# Reshaping a nanobody's interface with a BlaI/MecI/CopY family regulator

The target is a BlaI/MecI/CopY family transcriptional regulator from Lachnospiraceae, or possibly one domain of it: MQTLTRKEEQIMQAVWQIGHPCLISEILKKDTTLKRNTVAPGIITLTKKGYLKVDSIGKSMTRTGRAYAPIVTQHAYDEQQKLIQCVVDSQTTKDGILNYIQLLIDTNQADDAFRANLKEKIEK

The starting binder is a nanobody of 119 residues: QVKLEESGGGLVQAGRSLRLSCAASEHLSSSIAVGWFRQAPGKERESVAVIITSSGKISYADSVKGRFTISRDNAKKTLYLQMNSLKPEDTAVYYCAADVPRPDPDFSWGQGTQVTVSS

Numbering runs sequentially along each chain and follows no antibody scheme. All structures and binding effects here come from evaluating computer-generated interfaces, and none is measured.

The site combines strands, which carry target V54 to I57 and T64 to Y68, with a helical surface bearing target R36, A40 and I44. The binder's A33, V50, I52 and F107 gather around the hydrophobic target I57. Its CDR3 loop meets target R66 through a salt bridge from D99 and backbone hydrogen bonds from V100, R102 and P103.

Each mutant is built on the working design, the best sequence so far. Residues belong to the binder unless marked as the target's.

## 1. R102W/F107S

At first pass, R102W/F107S is predicted to hurt binding badly. In the working design, the backbone of R102 bonds to target R66, while F107 rests against target I57 and T64. The mutant has no reliable pose, so its contacts are unknown. Serine may leave the hydrophobic patch uncovered, or tryptophan may crowd the loop. Neither change is kept.

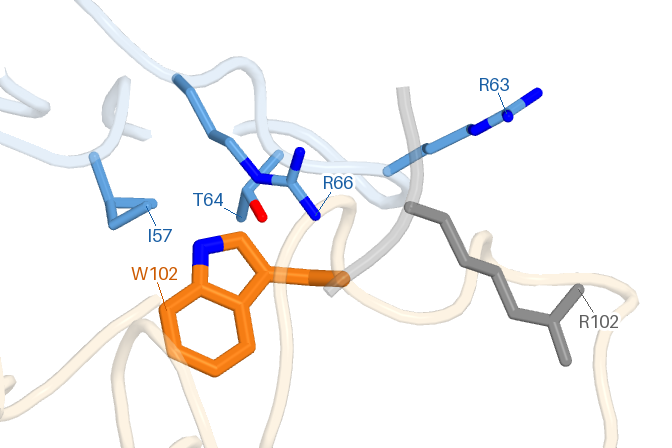
R102W is overlaid on the earlier pose near target I57, R63, T64 and R66, with the old side chain gray, the new one orange and target residues blue. The close-ups each come from a single predicted structure, whose polar contacts are dashed; some don't hold up in repeat predictions, and the text doesn't count them.

## 2. D99E/F107Y

What D99E/F107Y does is sharply reduce predicted binding. Both changes look conservative: glutamate lengthens the acid that pairs with target R66, and tyrosine adds a hydroxyl to the ring beside target I57. Yet no dependable binding arrangement emerges, which suggests a tight fit at one or both positions. The starting sequence stays.

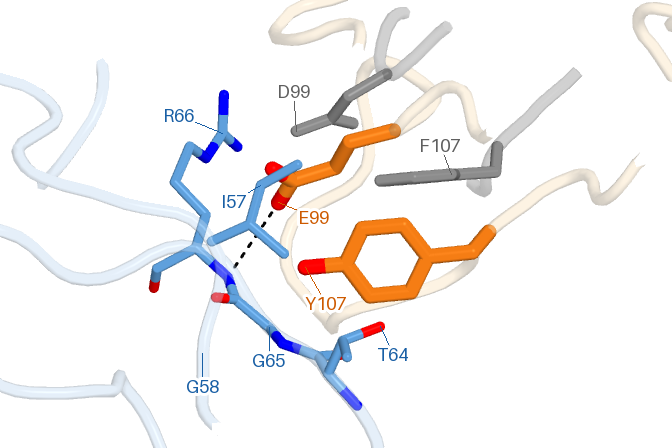
D99E/F107Y is shown with target I57, G58, T64, G65 and R66.

## 3. A33D/D99Q

In terms of modelled binding, A33D/D99Q is a large step backward, and it is dropped. In CDR1, a charge replaces the small alanine touching target I57, while glutamine removes the charge facing target R66. Burying an acid against isoleucine is a plausible cost, but the mutant cannot be placed with confidence and the two effects cannot be separated.

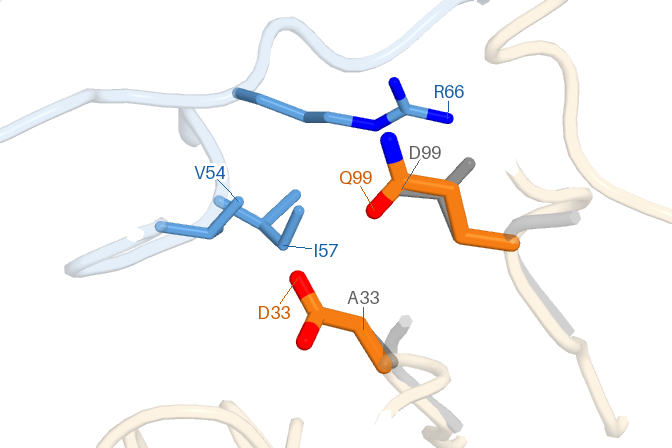
A33D/D99Q is overlaid on the earlier pose beside target V54, I57 and R66.

## 4. A33T/F107Y

Computationally, the binder carrying A33T/F107Y binds far less favorably than the working design. Both original residues touch target I57, and both replacements add bulk and a hydroxyl. The new pose is uncertain, but this patch may prefer snug, nonpolar partners. F107Y has now appeared in two large losses, though never alone. The pair is discarded.

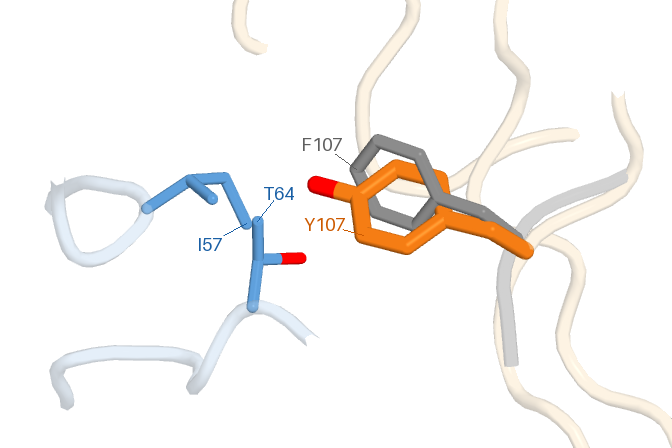
F107Y is overlaid on the earlier pose next to target I57 and T64.

## 5. S54D/P105E

Carrying S54D/P105E, the binder improves in predicted binding. P105 simply lies against target G65 and R66. E105 still touches target R66, and adds hydrogen bonds to its backbone and to target Y68, although the salt bridge from D104 to target R36 disappears.

Position 54, in CDR2, has no lasting target contact before or after. The likelier source of the gain is therefore glutamate, which reaches polar groups that proline's ring cannot bond with. Both changes enter the working design.

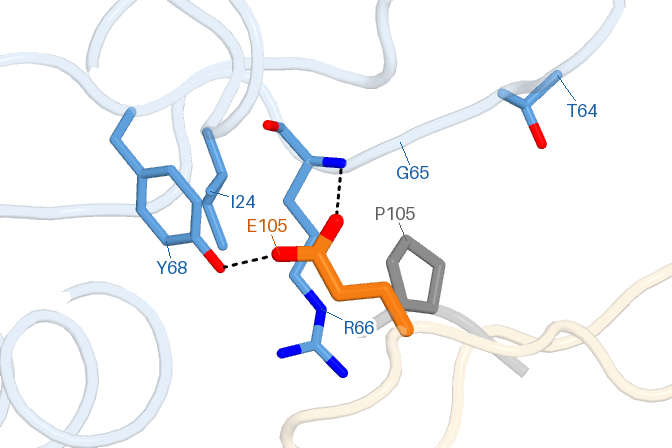
P105E is shown among target I24, T64, G65, R66 and Y68.

## 6. R102G/D106E

On a quick reading of the prediction, R102G/D106E seems to help binding. The contacts do not explain why: position 102 keeps its backbone bond to target R66, and position 106 only grazes target R63 either way. Glycine may let the loop settle more easily, or removing a positive charge may help near the target's arginines. Both changes are carried forward.

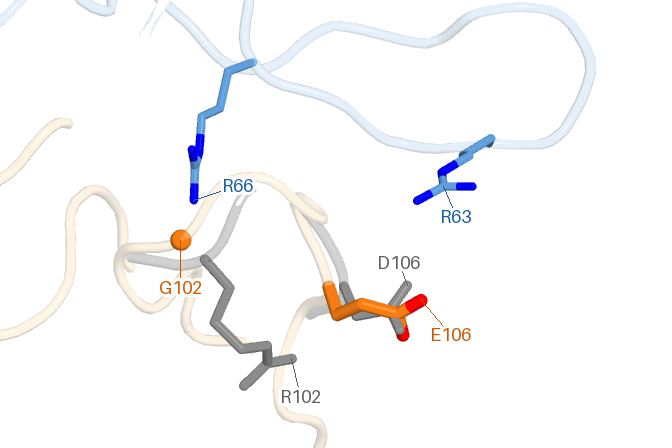
R102G/D106E is shown with target R63 and R66.

## 7. V100D/P103I

V100D/P103I basically leaves predicted binding as it was. D100 preserves the bond to target R66, a backbone contact that needs no particular side chain. Where P103 now touches only target A40, isoleucine also reaches target P41 and I44. However, the working design's backbone hydrogen bond from D104 to target R63 is lost. Gains and costs may cancel, and the mutant is not adopted.

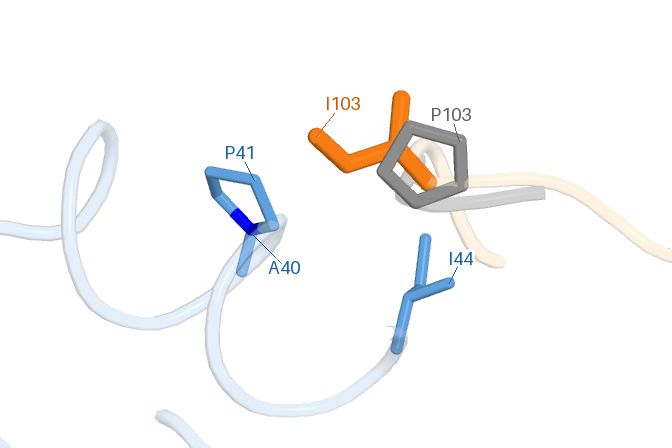
P103I is shown beside target A40, P41 and I44.

## 8. P101M/E106D

For predicted binding, P101M/E106D is a step back from the working design. M101 reaches target I44, whereas proline only brushes target R66, and D106 gives up a faint contact with target R63. Added packing evidently guarantees nothing, perhaps because proline helps hold the loop's shape. P101 and E106 stay.

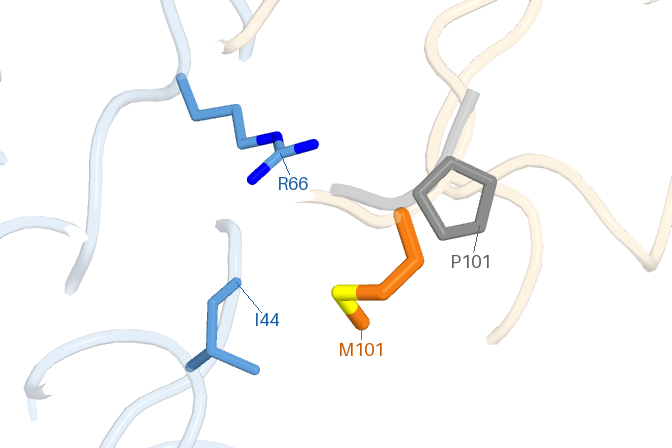
P101M is shown with target I44 and R66.

## 9. G102M/P103A

The binder with G102M/P103A is computed to bind less well than the working design. M102 retains the backbone bond to target R66, but A103 leaves target A40 and only skims target I44. The D104 bond to target R63 also goes. Replacing both a flexible glycine and a rigid proline may disturb this stretch of the loop, and neither change is retained.

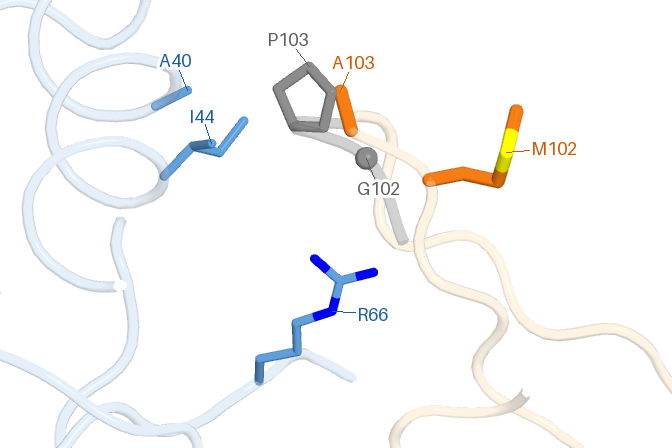
G102M/P103A is shown near target A40, I44 and R66.

## 10. G102R/E105P

With G102R/E105P, which restores two starting residues, the binder is impaired in modelled binding. Proline still touches target R66 but cannot supply glutamate's hydrogen bonds to that residue and target Y68. R102 keeps its backbone bond, while D104 loses its own to target R63. The result fits a useful role for E105 without isolating it, and the working design stands.

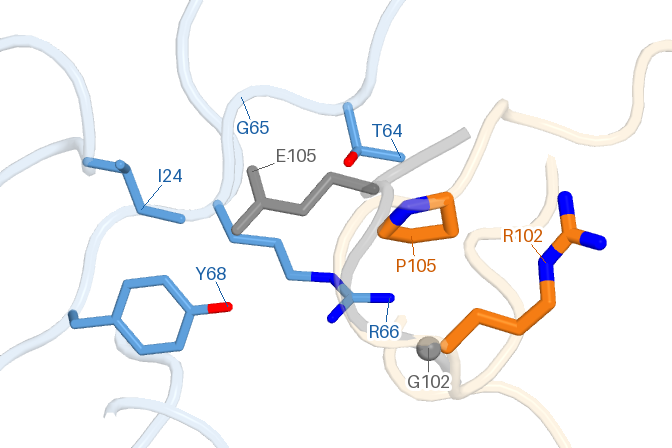
G102R/E105P is shown with target I24, T64, G65, R66 and Y68.

## 11. E105N/F107L

In brief, E105N/F107L is expected to hurt binding severely, and it is set aside. Asparagine still bonds to the backbone of target R66 but misses target Y68, and the D104 bond to target R63 is lost. Leucine keeps phenylalanine's partners, target I57 and T64, while F37 and D99 gain contact with target I57.

With so much preserved, the contacts only partly explain the drop. Glutamate's reach and charge may matter, as may the broad face of the aromatic ring.

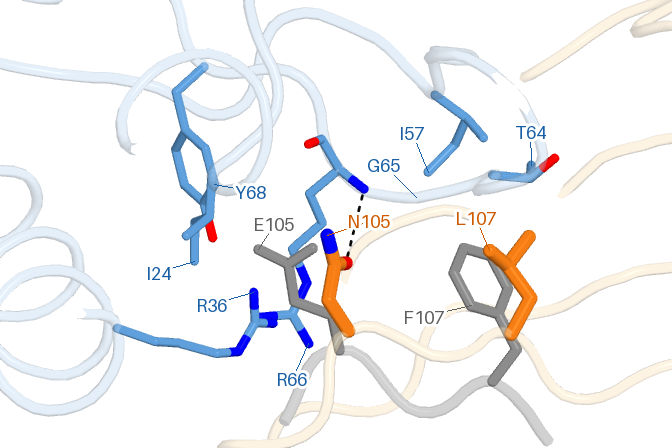
E105N/F107L is shown amid target residues including I57, T64, G65, R66 and Y68.

## 12. I58L/G102R

The effect of I58L/G102R is to reduce computed binding. Neither residue at CDR2 position 58 makes a persistent target contact. R102 holds the same backbone bond to target R66 as glycine, but D104 again lets go of target R63. Every mutant that replaces G102 has fared worse, which points toward a preference for glycine, although each carries another change. The working design is unchanged.

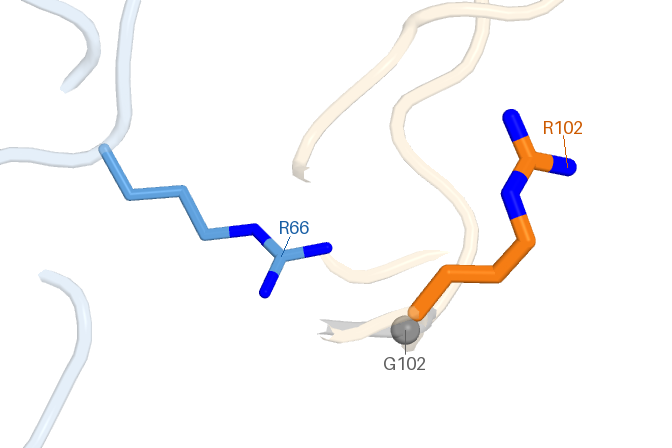
G102R is shown beside target R66.

## 13. D99K/D104V

In terms of predicted binding, D99K/D104V is a major setback. Lysine puts a positive charge where D99 pairs with the positive target R66, and valine replaces the residue whose backbone bonds to target R63. Repulsion is a reasonable suspect, but there is no trustworthy pose in which to check it. Both changes are rejected.

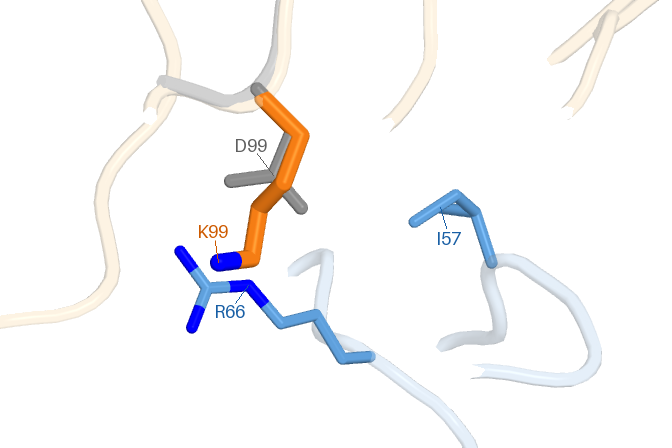
D99K is overlaid on the earlier pose with target I57 and R66.

## 14. S31L/D99N

Computationally, the S31L/D99N mutant binds more favorably than the working design. Asparagine, close to aspartate in size, trades the salt bridge with target R66 for a hydrogen bond and also touches target I57. A neutral amide may sit more comfortably beside that hydrophobic residue.

E105 gains packing against target Y68, while the D104 bond to target R63 disappears, so that bond seems dispensable. Position 31 makes no stable target contact as serine or leucine, though an indirect contribution is possible. Both changes are kept.

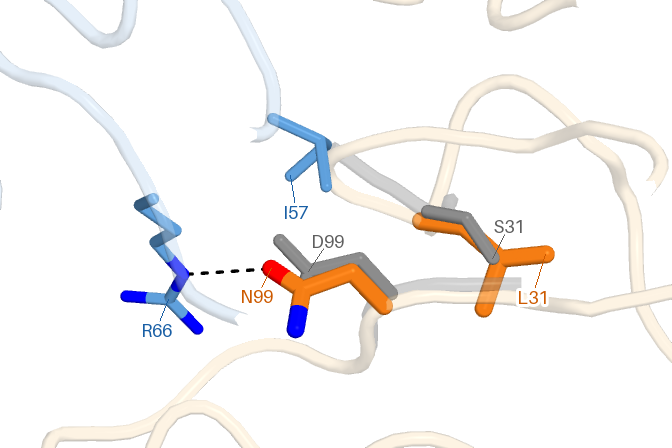
S31L/D99N is shown with target I57 and R66.

## 15. N99Y/P103V

Carrying N99Y/P103V, the binder is greatly weakened in predicted binding. A large ring replaces the compact amide beside target I57 and R66, and valine replaces the proline on target A40. No convincing pose results. Since isoleucine at 103 is tolerated in mutant 7, crowding at 99 seems the likelier cause. Neither change is adopted.

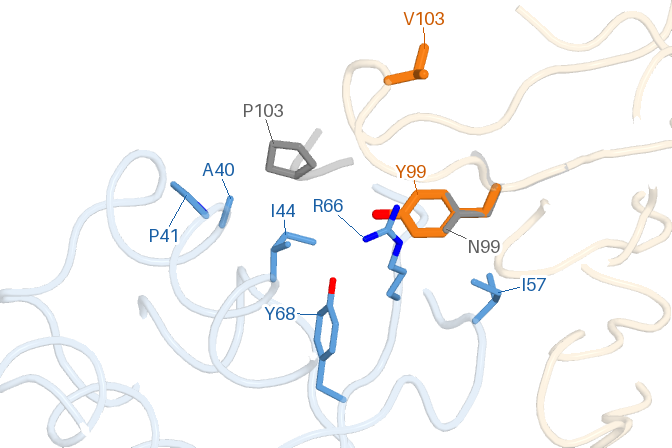
N99Y/P103V is overlaid on the earlier pose near target A40, P41, I44, I57, R66 and Y68.

## The resulting design

The best design overall is mutant 14, which carries S31L/S54D/D99N/R102G/P105E/D106E: QVKLEESGGGLVQAGRSLRLSCAASEHLSSLIAVGWFRQAPGKERESVAVIITDSGKISYADSVKGRFTISRDNAKKTLYLQMNSLKPEDTAVYYCAANVPGPDEEFSWGQGTQVTVSS

It is predicted to bind far better than the starting nanobody, with moderate confidence in the modelled interface. The framework also takes part, with F37 against target T64 and E44 forming a salt bridge to target K59.

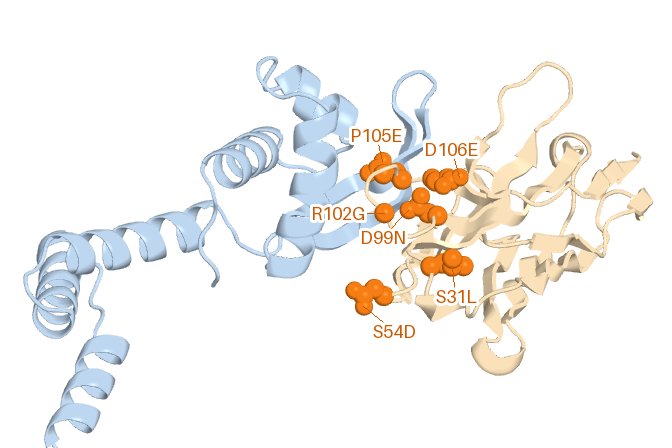
The final complex shows the target in pale blue and the binder in pale orange, with side chains that differ from the start as orange spheres.

## What this target wants

The predictions favor a binder organized around target I57 and R66, although paired changes make each single-position preference an inference. Around target I57, they favor nonpolar side chains: small A33, aliphatic V50 and aromatic F107. Nearby, I32 and I52 cover the target strand from V54 to S56, and K57 pairs with target D55.

At target R66, the favored design offers a compact hydrogen-bonding asparagine at 99 and backbone contacts from 100 and 102, preferably with glycine at 102. Glutamate at 105 links the backbone of target R66 with target Y68, while a nonpolar residue at 103 meets target A40.

The predictions argue against long, bulky or positive side chains at 99, polar ones at 33, and replacing F107 or E105. They also warn against trading the loop's glycine or prolines just for extra packing, which brings no predicted gain in these mutants.